A tryptophan on one of the target's helices is the landmark of this site, which runs from that helix across an open β-strand edge to a second helix near the end of the chain. The target is a putative restriction endonuclease domain-containing protein from Oscillatoriophycideae, and the binder is a 65-residue minibinder. Every effect described here comes from comparing computed models of the complex, so neither structures nor outcomes are measured.

Target sequence: MLQTPTTPESQTLLLELPTSIALSVTPEQFTALAAANRDLRLERTSQGELIVNPPAGWETGEQNWKIAGELYLWWRNTGEIGKVFDSSTGFTLPNGAIRSPDASWVSQNRWEALTPEDKITFPKICPDFVVVYNQQSRQDLSNQLQNAFT

Starting binder: MPEREPVTFNRGDYEYIFFLDEDNEIEPEPYGDDLLIRFPNGSMFLIFEDGSMRLLTEDEARYFQ

Predicted complex (target, then binder):
Amino acid sequence: MLQTPTTPESQTLLLELPTSIALSVTPEQFTALAAANRDLRLERTSQGELIVNPPAGWETGEQNWKIAGELYLWWRNTGEIGKVFDSSTGFTLPNGAIRSPDASWVSQNRWEALTPEDKITFPKICPDFVVVYNQQSRQDLSNQLQNAFT
Amino acid sequence: MPEREPVTFNRGDYEYIFFLDEDNEIEPEPYGDDLLIRFPNGSMFLIFEDGSMRLLTEDEARYFQ
Repeated sequence: MLQTPTTPESQTLLLELPTSIALSVTPEQFTALAAANRDLRLERTSQGELIVNPPAGWETGEQNWKIAGELYLWWRNTGEIGKVFDSSTGFTLPNGAIRSPDASWVSQNRWEALTPEDKITFPKICPDFVVVYNQQSRQDLSNQLQNAFT
Repeated sequence: MPEREPVTFNRGDYEYIFFLDEDNEIEPEPYGDDLLIRFPNGSMFLIFEDGSMRLLTEDEARYFQ
């Protein structure tokens, strides 16, 4: 006898996708999915494919935190200019991807150039400084960030 | 106008990507088994072989300026 997922606040359905099938979502659909699934680490490729990332292991989580901490110290020591972000932040890239680097900084000039609309939820900008933990499942993240200037 | 392409390097399992403008190029340089990276404002990071990163103190950074 199978039980549905047991959380009282949601009715979760589990879906296994064959590797030959990708779920594609619009940016608006992605935003709705992210809002409904706050415990998931979601990203969107430039082709619109939905990516679900597992949690980091403890060693990676500790190291990512320390790297973000060093970036915070730099930001703090240089007048708190621009914005620093951790791994939970999604950015809407010029190529249509919505990706979450492990640590990032956006310069003051570029942040202030965004309209309030551009900043809503997943800012429409590629950060100026980015750190990415490379795994096989995230190889295209680096390419998408690099291609954001072409 | 296209901006400069990003400056990218890998250490350990990490990729570091910089998208600064043409006047603020970042240049990594070897320092033993590690990399030393100058930011345009004179701040410096040391990036270790395992990909971890440490901000240099003002005294340490002054040594390299």

In the starting model, the binder's second strand pairs with the target's backbone from Asp128 to Val132, while its later strands lie against the target helix that carries Glu70 and Trp74. Each candidate adds one binder mutation to the template, which is the best design so far.

Under p.Glu15Pro, predicted binding to the target is much worse. Glu15 sits in the binder's second strand, pairing its backbone with target Val132 and hydrogen bonding to target Asn134, Ser142 and Gln146. With proline, the model finds no reliable placement for the binder. Proline has no amide hydrogen and fits poorly into a regular strand, so it probably disrupts the pairing.

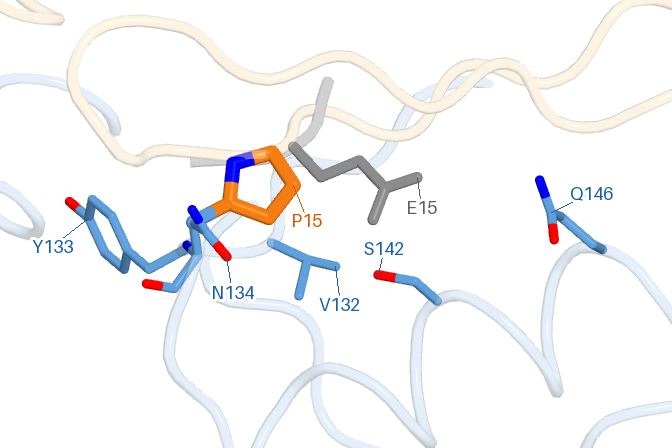
The site of p.Glu15Pro, with the old side chain in gray, the new one in orange, and target residues including Val132, Asn134 and Ser142 in blue. Only one of the repeated predictions is pictured each time, with dashes for its possible hydrogen bonds; only those that persist from model to model count as bonds in the text.

The mutation p.Tyr16Glu greatly weakens predicted binding. Binder Tyr16, on the same strand, rests against target Phe129 and Val131, and the glutamate version has no dependable docked arrangement. The likely problem is that a charge replaces a ring on a nonpolar patch, where nothing repays the cost of stripping away its water.

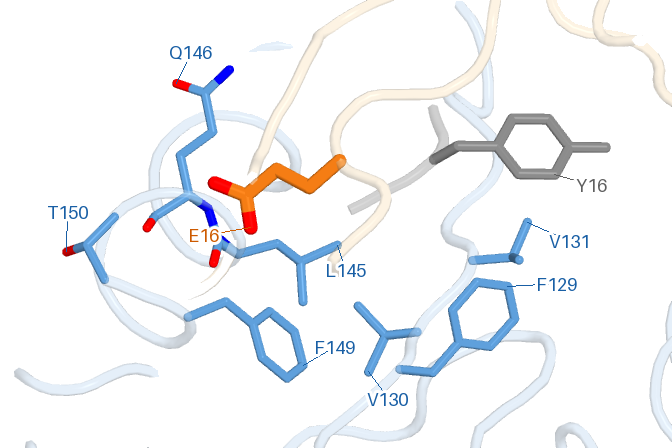
The site of p.Tyr16Glu, with target Phe129, Val130 and Val131.

The binder with p.Phe18Trp roughly matches the template in the predictions. Either ring at this second-strand position leans on target Phe129, and binder Thr8 picks up a contact with target Gln146. There seems to be room for the indole, but it reaches no new partner. The starting design remains the template.

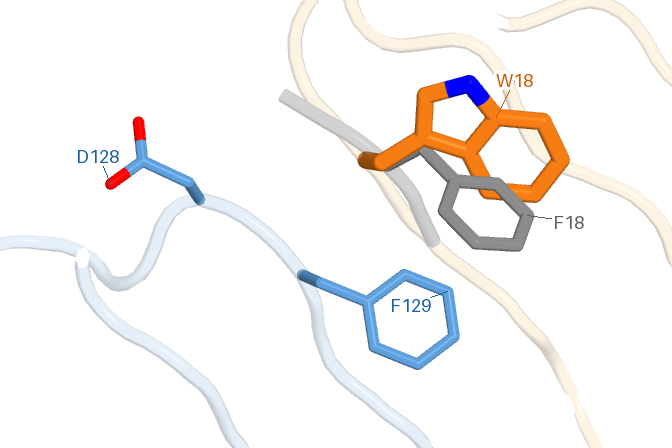
The site of p.Phe18Trp, with target Asp128 and Phe129.

Think of p.Ile17Tyr as a neutral mutation for predicted binding. Both residues pair their backbone with target Val130, but the tyrosine side chain lies on Val130 where isoleucine touches target Ser142 and Leu145. Binder Pro6 and Phe19 also give up some nearby contacts. The larger residue appears only to rearrange the packing, and it is not kept.

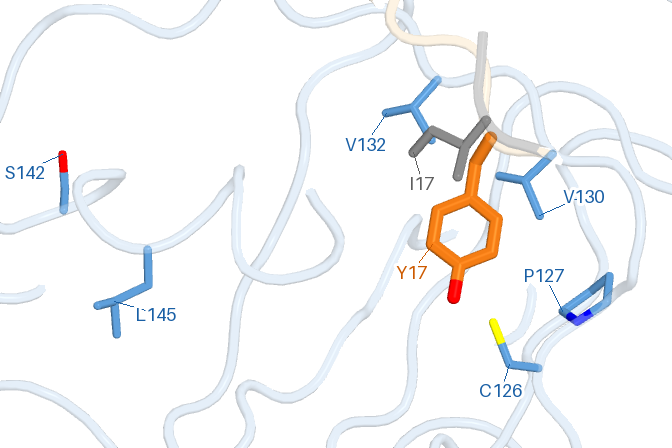
The site of p.Ile17Tyr, with target Val130, Ser142 and Leu145.

Computed against the template, p.Leu55Tyr comes out positive for binding. In the binder's sixth strand, Leu55 makes a backbone hydrogen bond to target Glu70 and touches target Leu73 and Trp74. Tyrosine keeps these and extends to target Asn77, a further turn along the helix. Its broad ring plausibly covers enough extra surface to outweigh the contacts that binder Glu15 and Phe19 lose elsewhere. This candidate becomes the template.

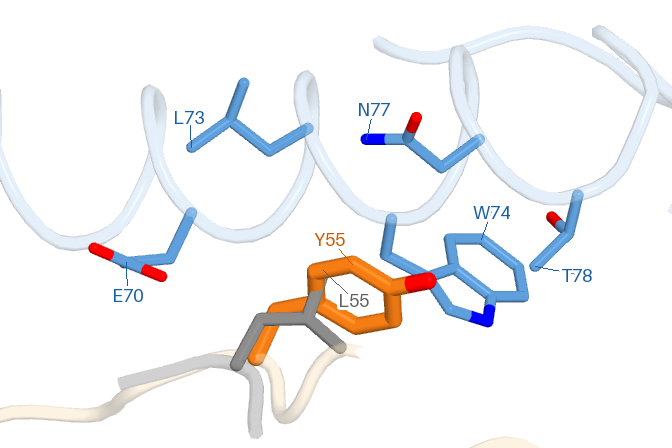
The site of p.Leu55Tyr, with target Glu70, Leu73, Trp74 and Asn77.

With p.Gly51Lys in place, predicted binding falls. Binder Gly51, also in the sixth strand, only grazes target Gln63 and Ile67, and lysine grazes Gln63 alone. Small gains and losses along the second strand do not clearly explain the drop. Glycine may allow a local backbone shape that lysine adopts less easily. The template keeps Gly51.

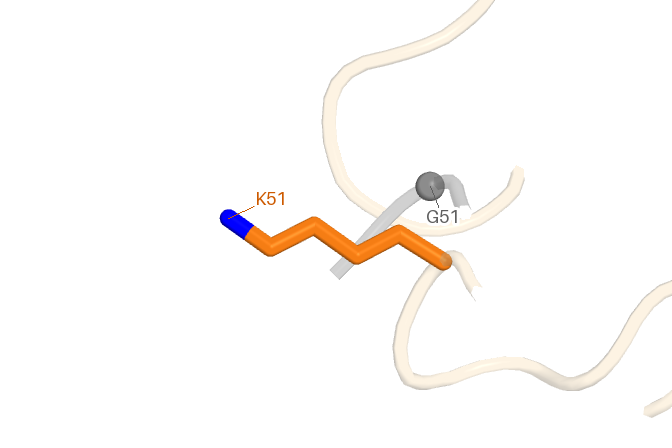
The site of p.Gly51Lys, with no target residue near enough to be drawn.

Under p.Tyr55Val, modelled binding is worse. Valine retains the backbone bond to target Glu70 and sits against Glu70 and Trp74, but it no longer reaches Leu73 or Asn77. Binder Met53 also slips off target Phe129. A short, branched side chain seems unable to span this stretch of helix, so tyrosine stays.

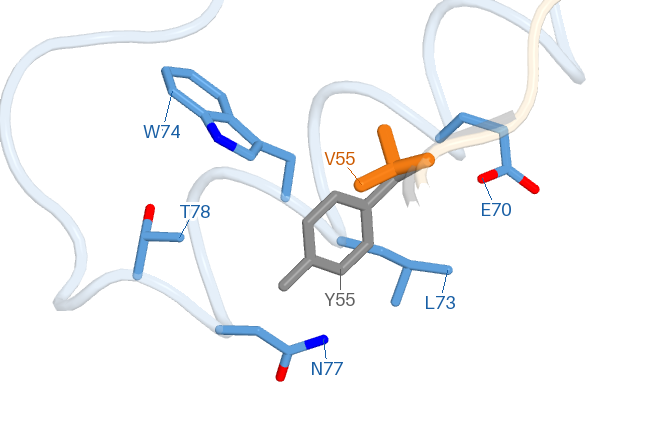
The site of p.Tyr55Val, with target Glu70, Leu73, Trp74 and Asn77.

The mutation p.Tyr55Phe leaves predicted binding essentially unchanged. Phenylalanine preserves the backbone bond to target Glu70, covers Leu73, Trp74 and Asn77, and also touches Thr78. Since the two residues differ only by a hydroxyl, the ring appears to supply most of the benefit at this position. The template retains tyrosine.

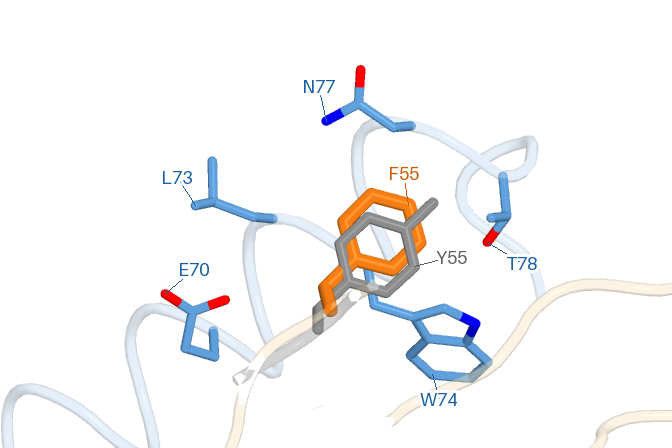
The site of p.Tyr55Phe, with target Leu73, Trp74, Asn77 and Thr78.

The binder with p.Ser43Thr is predicted to perform about as well as the template. Ser43, in the binder's fifth strand, touches target Trp74 and hydrogen bonds to it. Threonine, which also has a hydroxyl, does the same and adds a contact with target Thr78. The extra methyl group apparently fits without contributing much, and serine stays.

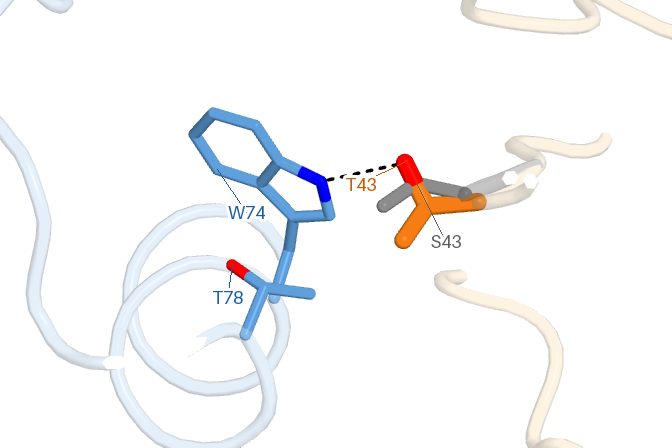
The site of p.Ser43Thr, with target Trp74 and Thr78.

Think of p.Tyr16Phe as an upgrade to predicted binding. The ring still lies on target Phe129 and Val131, and removing the hydroxyl may suit this nonpolar patch, in keeping with the poor result for glutamate. The binder's N-terminus also engages: Glu3 and Arg4 meet target Phe149, and Arg4 hydrogen bonds to the backbone of target Cys126. A few other contacts lapse, and the source of the gain cannot be pinned down. The mutation joins Tyr55 in the template.

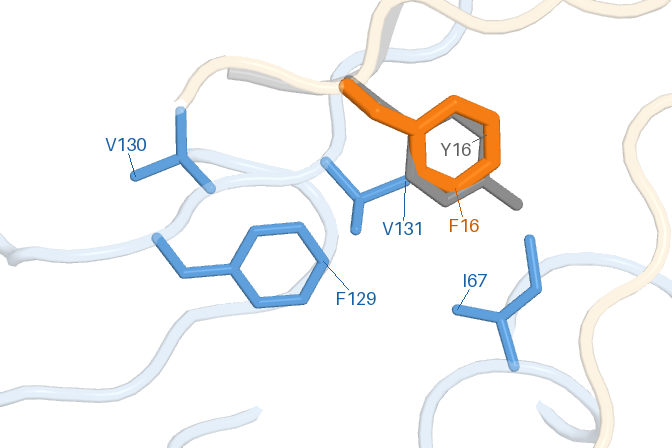
The site of p.Tyr16Phe, with target Ile67, Phe129 and Val131.

Set against the template, p.Glu15Ile is flat for computed binding. Isoleucine keeps the backbone pairing with target Val132 and the contact with Asn134, while giving up glutamate's hydrogen bond to Ser142. Taken with the proline result, this suggests that position 15 matters more for its backbone than for its polar side chain. Glu15 remains.

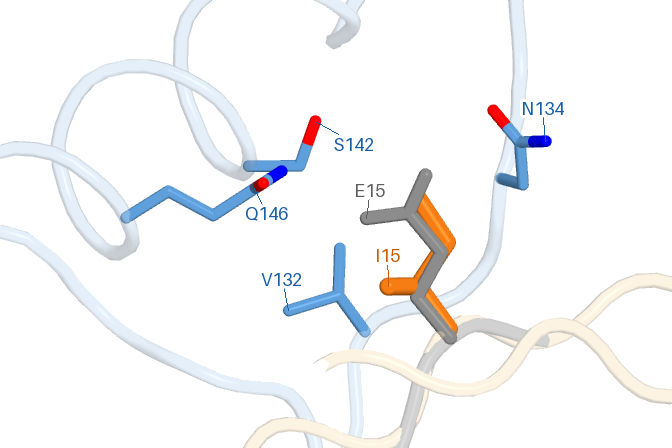
The site of p.Glu15Ile, with target Val132, Asn134 and Ser142.

With p.Pro2Glu in place, predicted binding stays level. Pro2, in the binder's N-terminal loop, has no consistent partner, whereas glutamate forms a salt bridge with target Arg110. Neighboring Glu3 loses its contact with target Phe149. An exposed ion pair on a flexible tail is often worth little because water competes for both charges, which may be the case here. The mutation is not adopted.

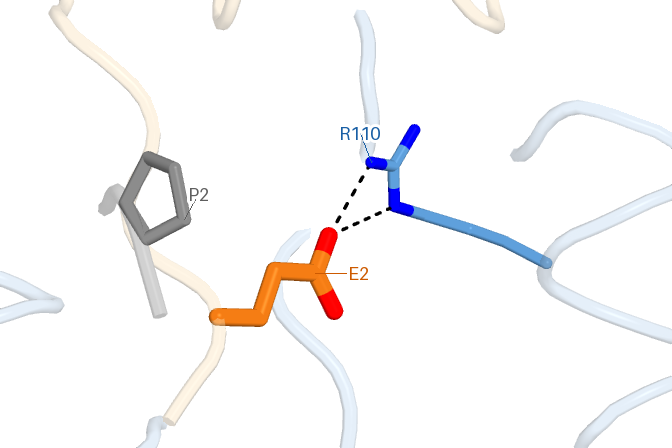
The site of p.Pro2Glu, with target Arg110 and the old binder overlaid on the new pose.

Under p.Tyr55Ala, predicted binding is far worse. In the current template, Tyr55 covers target Leu73, Trp74, Asn77 and Thr78. Alanine touches only Trp74, although the backbone bond to Glu70 survives. Farther away, binder Glu3 loses target Phe149 and Arg4 loses its bond to Cys126. The backbone bond evidently cannot make up for leaving so much of the helix uncovered.

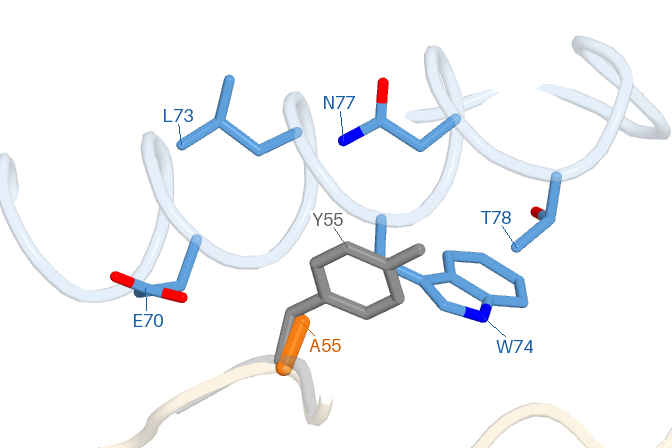
The site of p.Tyr55Ala, with target Leu73, Trp74, Asn77 and Thr78.

The mutation p.Phe19Ile sharply weakens modelled binding. Phe19, in the binder's second strand, fits among target Cys126, Val130, Leu145 and Phe149, between the strand edge and the C-terminal helix. Isoleucine keeps the backbone pairing with target Asp128, but its side chain meets only Asp128 and Phe149, and some N-terminal contacts go too. It is probably too short to fill this hydrophobic recess, so phenylalanine stays.

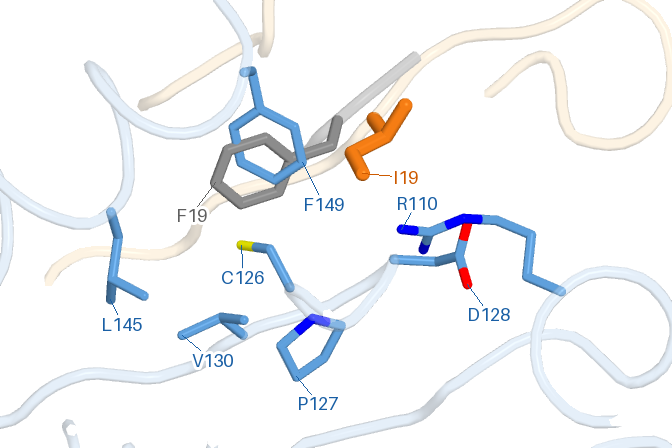
The site of p.Phe19Ile, with target Cys126, Val130, Leu145 and Phe149.

The binder with p.Arg54Lys is on a par with the template in predicted binding. Arg54, in the sixth strand, lies against target Glu70, while lysine only brushes it. The positive charge is conserved, and the closer contact of arginine seems to count for little. The template is unchanged.

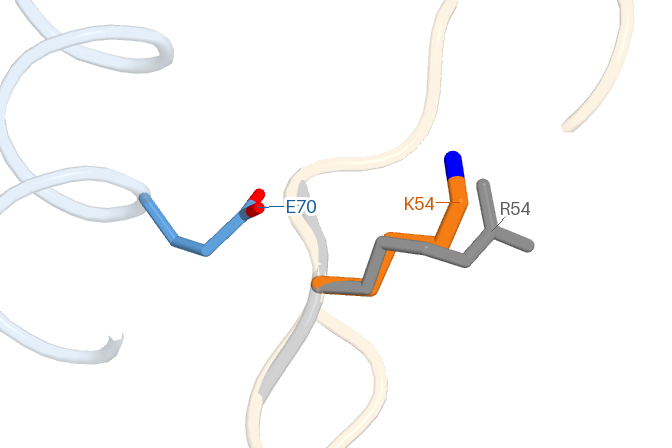
The site of p.Arg54Lys, with target Glu70.

Think of p.Asn41Gln as a downgrade to predicted binding. Both amides at this binder loop position make only glancing contact with target Thr78, so the local contacts do not account for the result. Elsewhere, binder Glu3, Arg4 and Tyr14 lose interactions while Ile17 and Met53 gain some. Asparagine often stabilizes tight turns and may be doing so here. It remains in the template.

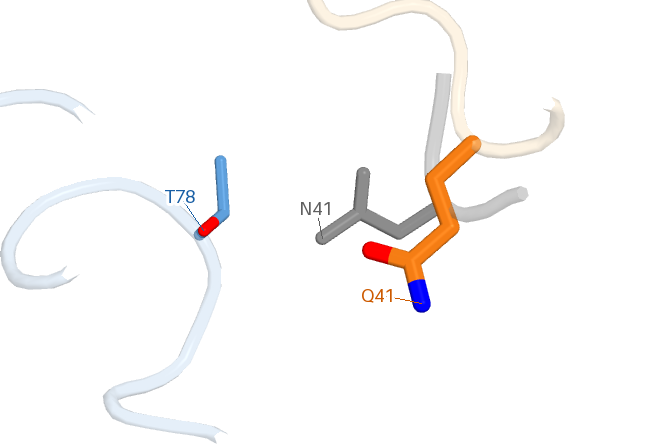
The site of p.Asn41Gln, with target Thr78.

Compared with the template, p.Tyr55Leu is strongly negative for computed binding. Restoring the original leucine keeps target Glu70, Leu73 and Trp74 engaged but abandons Asn77 and Thr78. Binder Ile17 and Phe19 gain contacts on the target's C-terminal helix, while Glu3, Arg4 and Tyr14 lose some of theirs. As with valine and alanine, hydrophobicity without the reach of a ring appears insufficient, and Tyr55 stays.

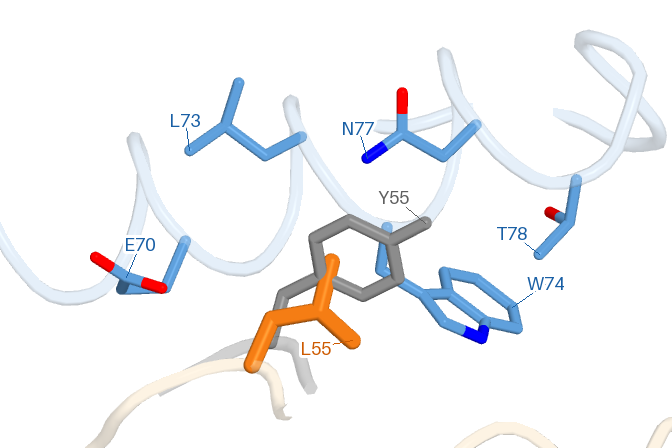
The site of p.Tyr55Leu, with target Leu73, Trp74, Asn77 and Thr78.

With p.Phe45Ile in place, predicted binding rises. Phe45, in the binder's fifth strand, touches target Leu71 and Trp74, whereas isoleucine touches Trp74 alone. The gains come elsewhere, as binder Glu25 meets target Asn109, Ile37 meets Phe129, and Pro40 meets Ile81. A smaller, strand-favoring residue may let the surrounding sheet settle more closely on the target. This candidate becomes the template.

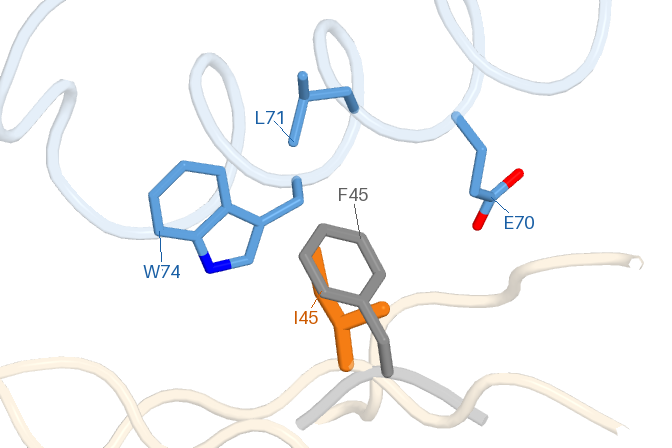
The site of p.Phe45Ile, with target Glu70, Leu71 and Trp74.

Under p.Phe39Leu, binding is expected to be worse. Phe39, in the binder's fourth strand, bridges target Trp74 and Trp105, and leucine reaches only Trp74. Binder Arg4 gains a salt bridge with target Asp128, but Asp21 loses one with Arg110 and Phe19 loses Val130. A ring seems better suited to spanning the two tryptophans, and Phe39 is retained.

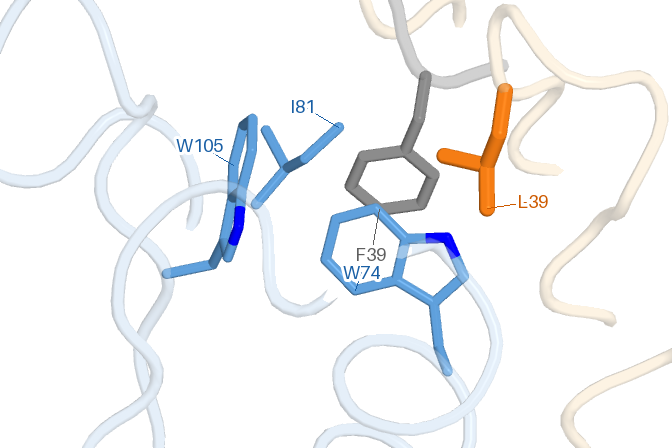
The site of p.Phe39Leu, with target Trp74, Ile81 and Trp105.

The best design overall carries p.Tyr16Phe, p.Phe45Ile and p.Leu55Tyr. It is predicted to bind far better than the starting design, and its interface is modelled with confidence.

Final binder: MPEREPVTFNRGDYEFIFFLDEDNEIEPEPYGDDLLIRFPNGSMILIFEDGSMRYLTEDEARYFQ

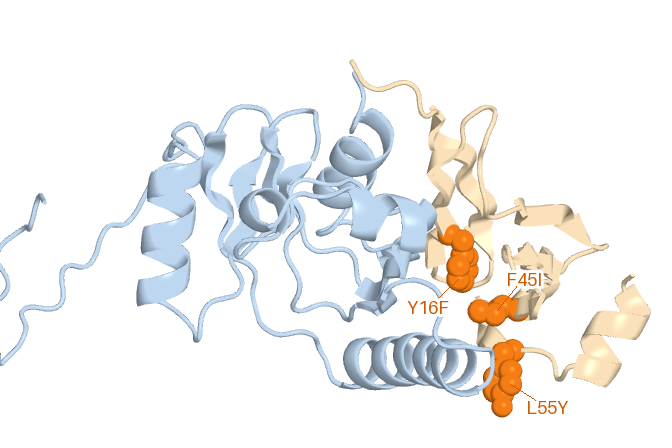
The final complex, with the target in pale blue, the binder in pale orange, and side chains that differ from the start as orange spheres.

The predictions favor a binder that continues the target's sheet, with the backbones of positions 15, 17 and 19 paired to target Val132, Val130 and Asp128. Along that strand, they prefer phenylalanine at 16, over target Phe129 and Val131, and phenylalanine at 19, in the recess lined by target Cys126, Leu145 and Phe149. Positions 15, 17 and 18 tolerate the strand-compatible alternatives tried.

Around target Trp74, they favor tyrosine or phenylalanine at binder position 55 to reach along the helix to Asn77, and phenylalanine at 39 to bridge to Trp105. The more compact isoleucine is preferred at 45, and either serine or threonine serves at 43.

The models disfavor proline in the pairing strand, a negative charge at 16, and smaller aliphatic residues in place of the rings at 19, 39 and 55. They also prefer Asn41 and Gly51 to the replacements tried, although neither makes much contact when tested. Extra bulk at 17 or 18 and an added salt bridge at the N-terminus bring no predicted gain.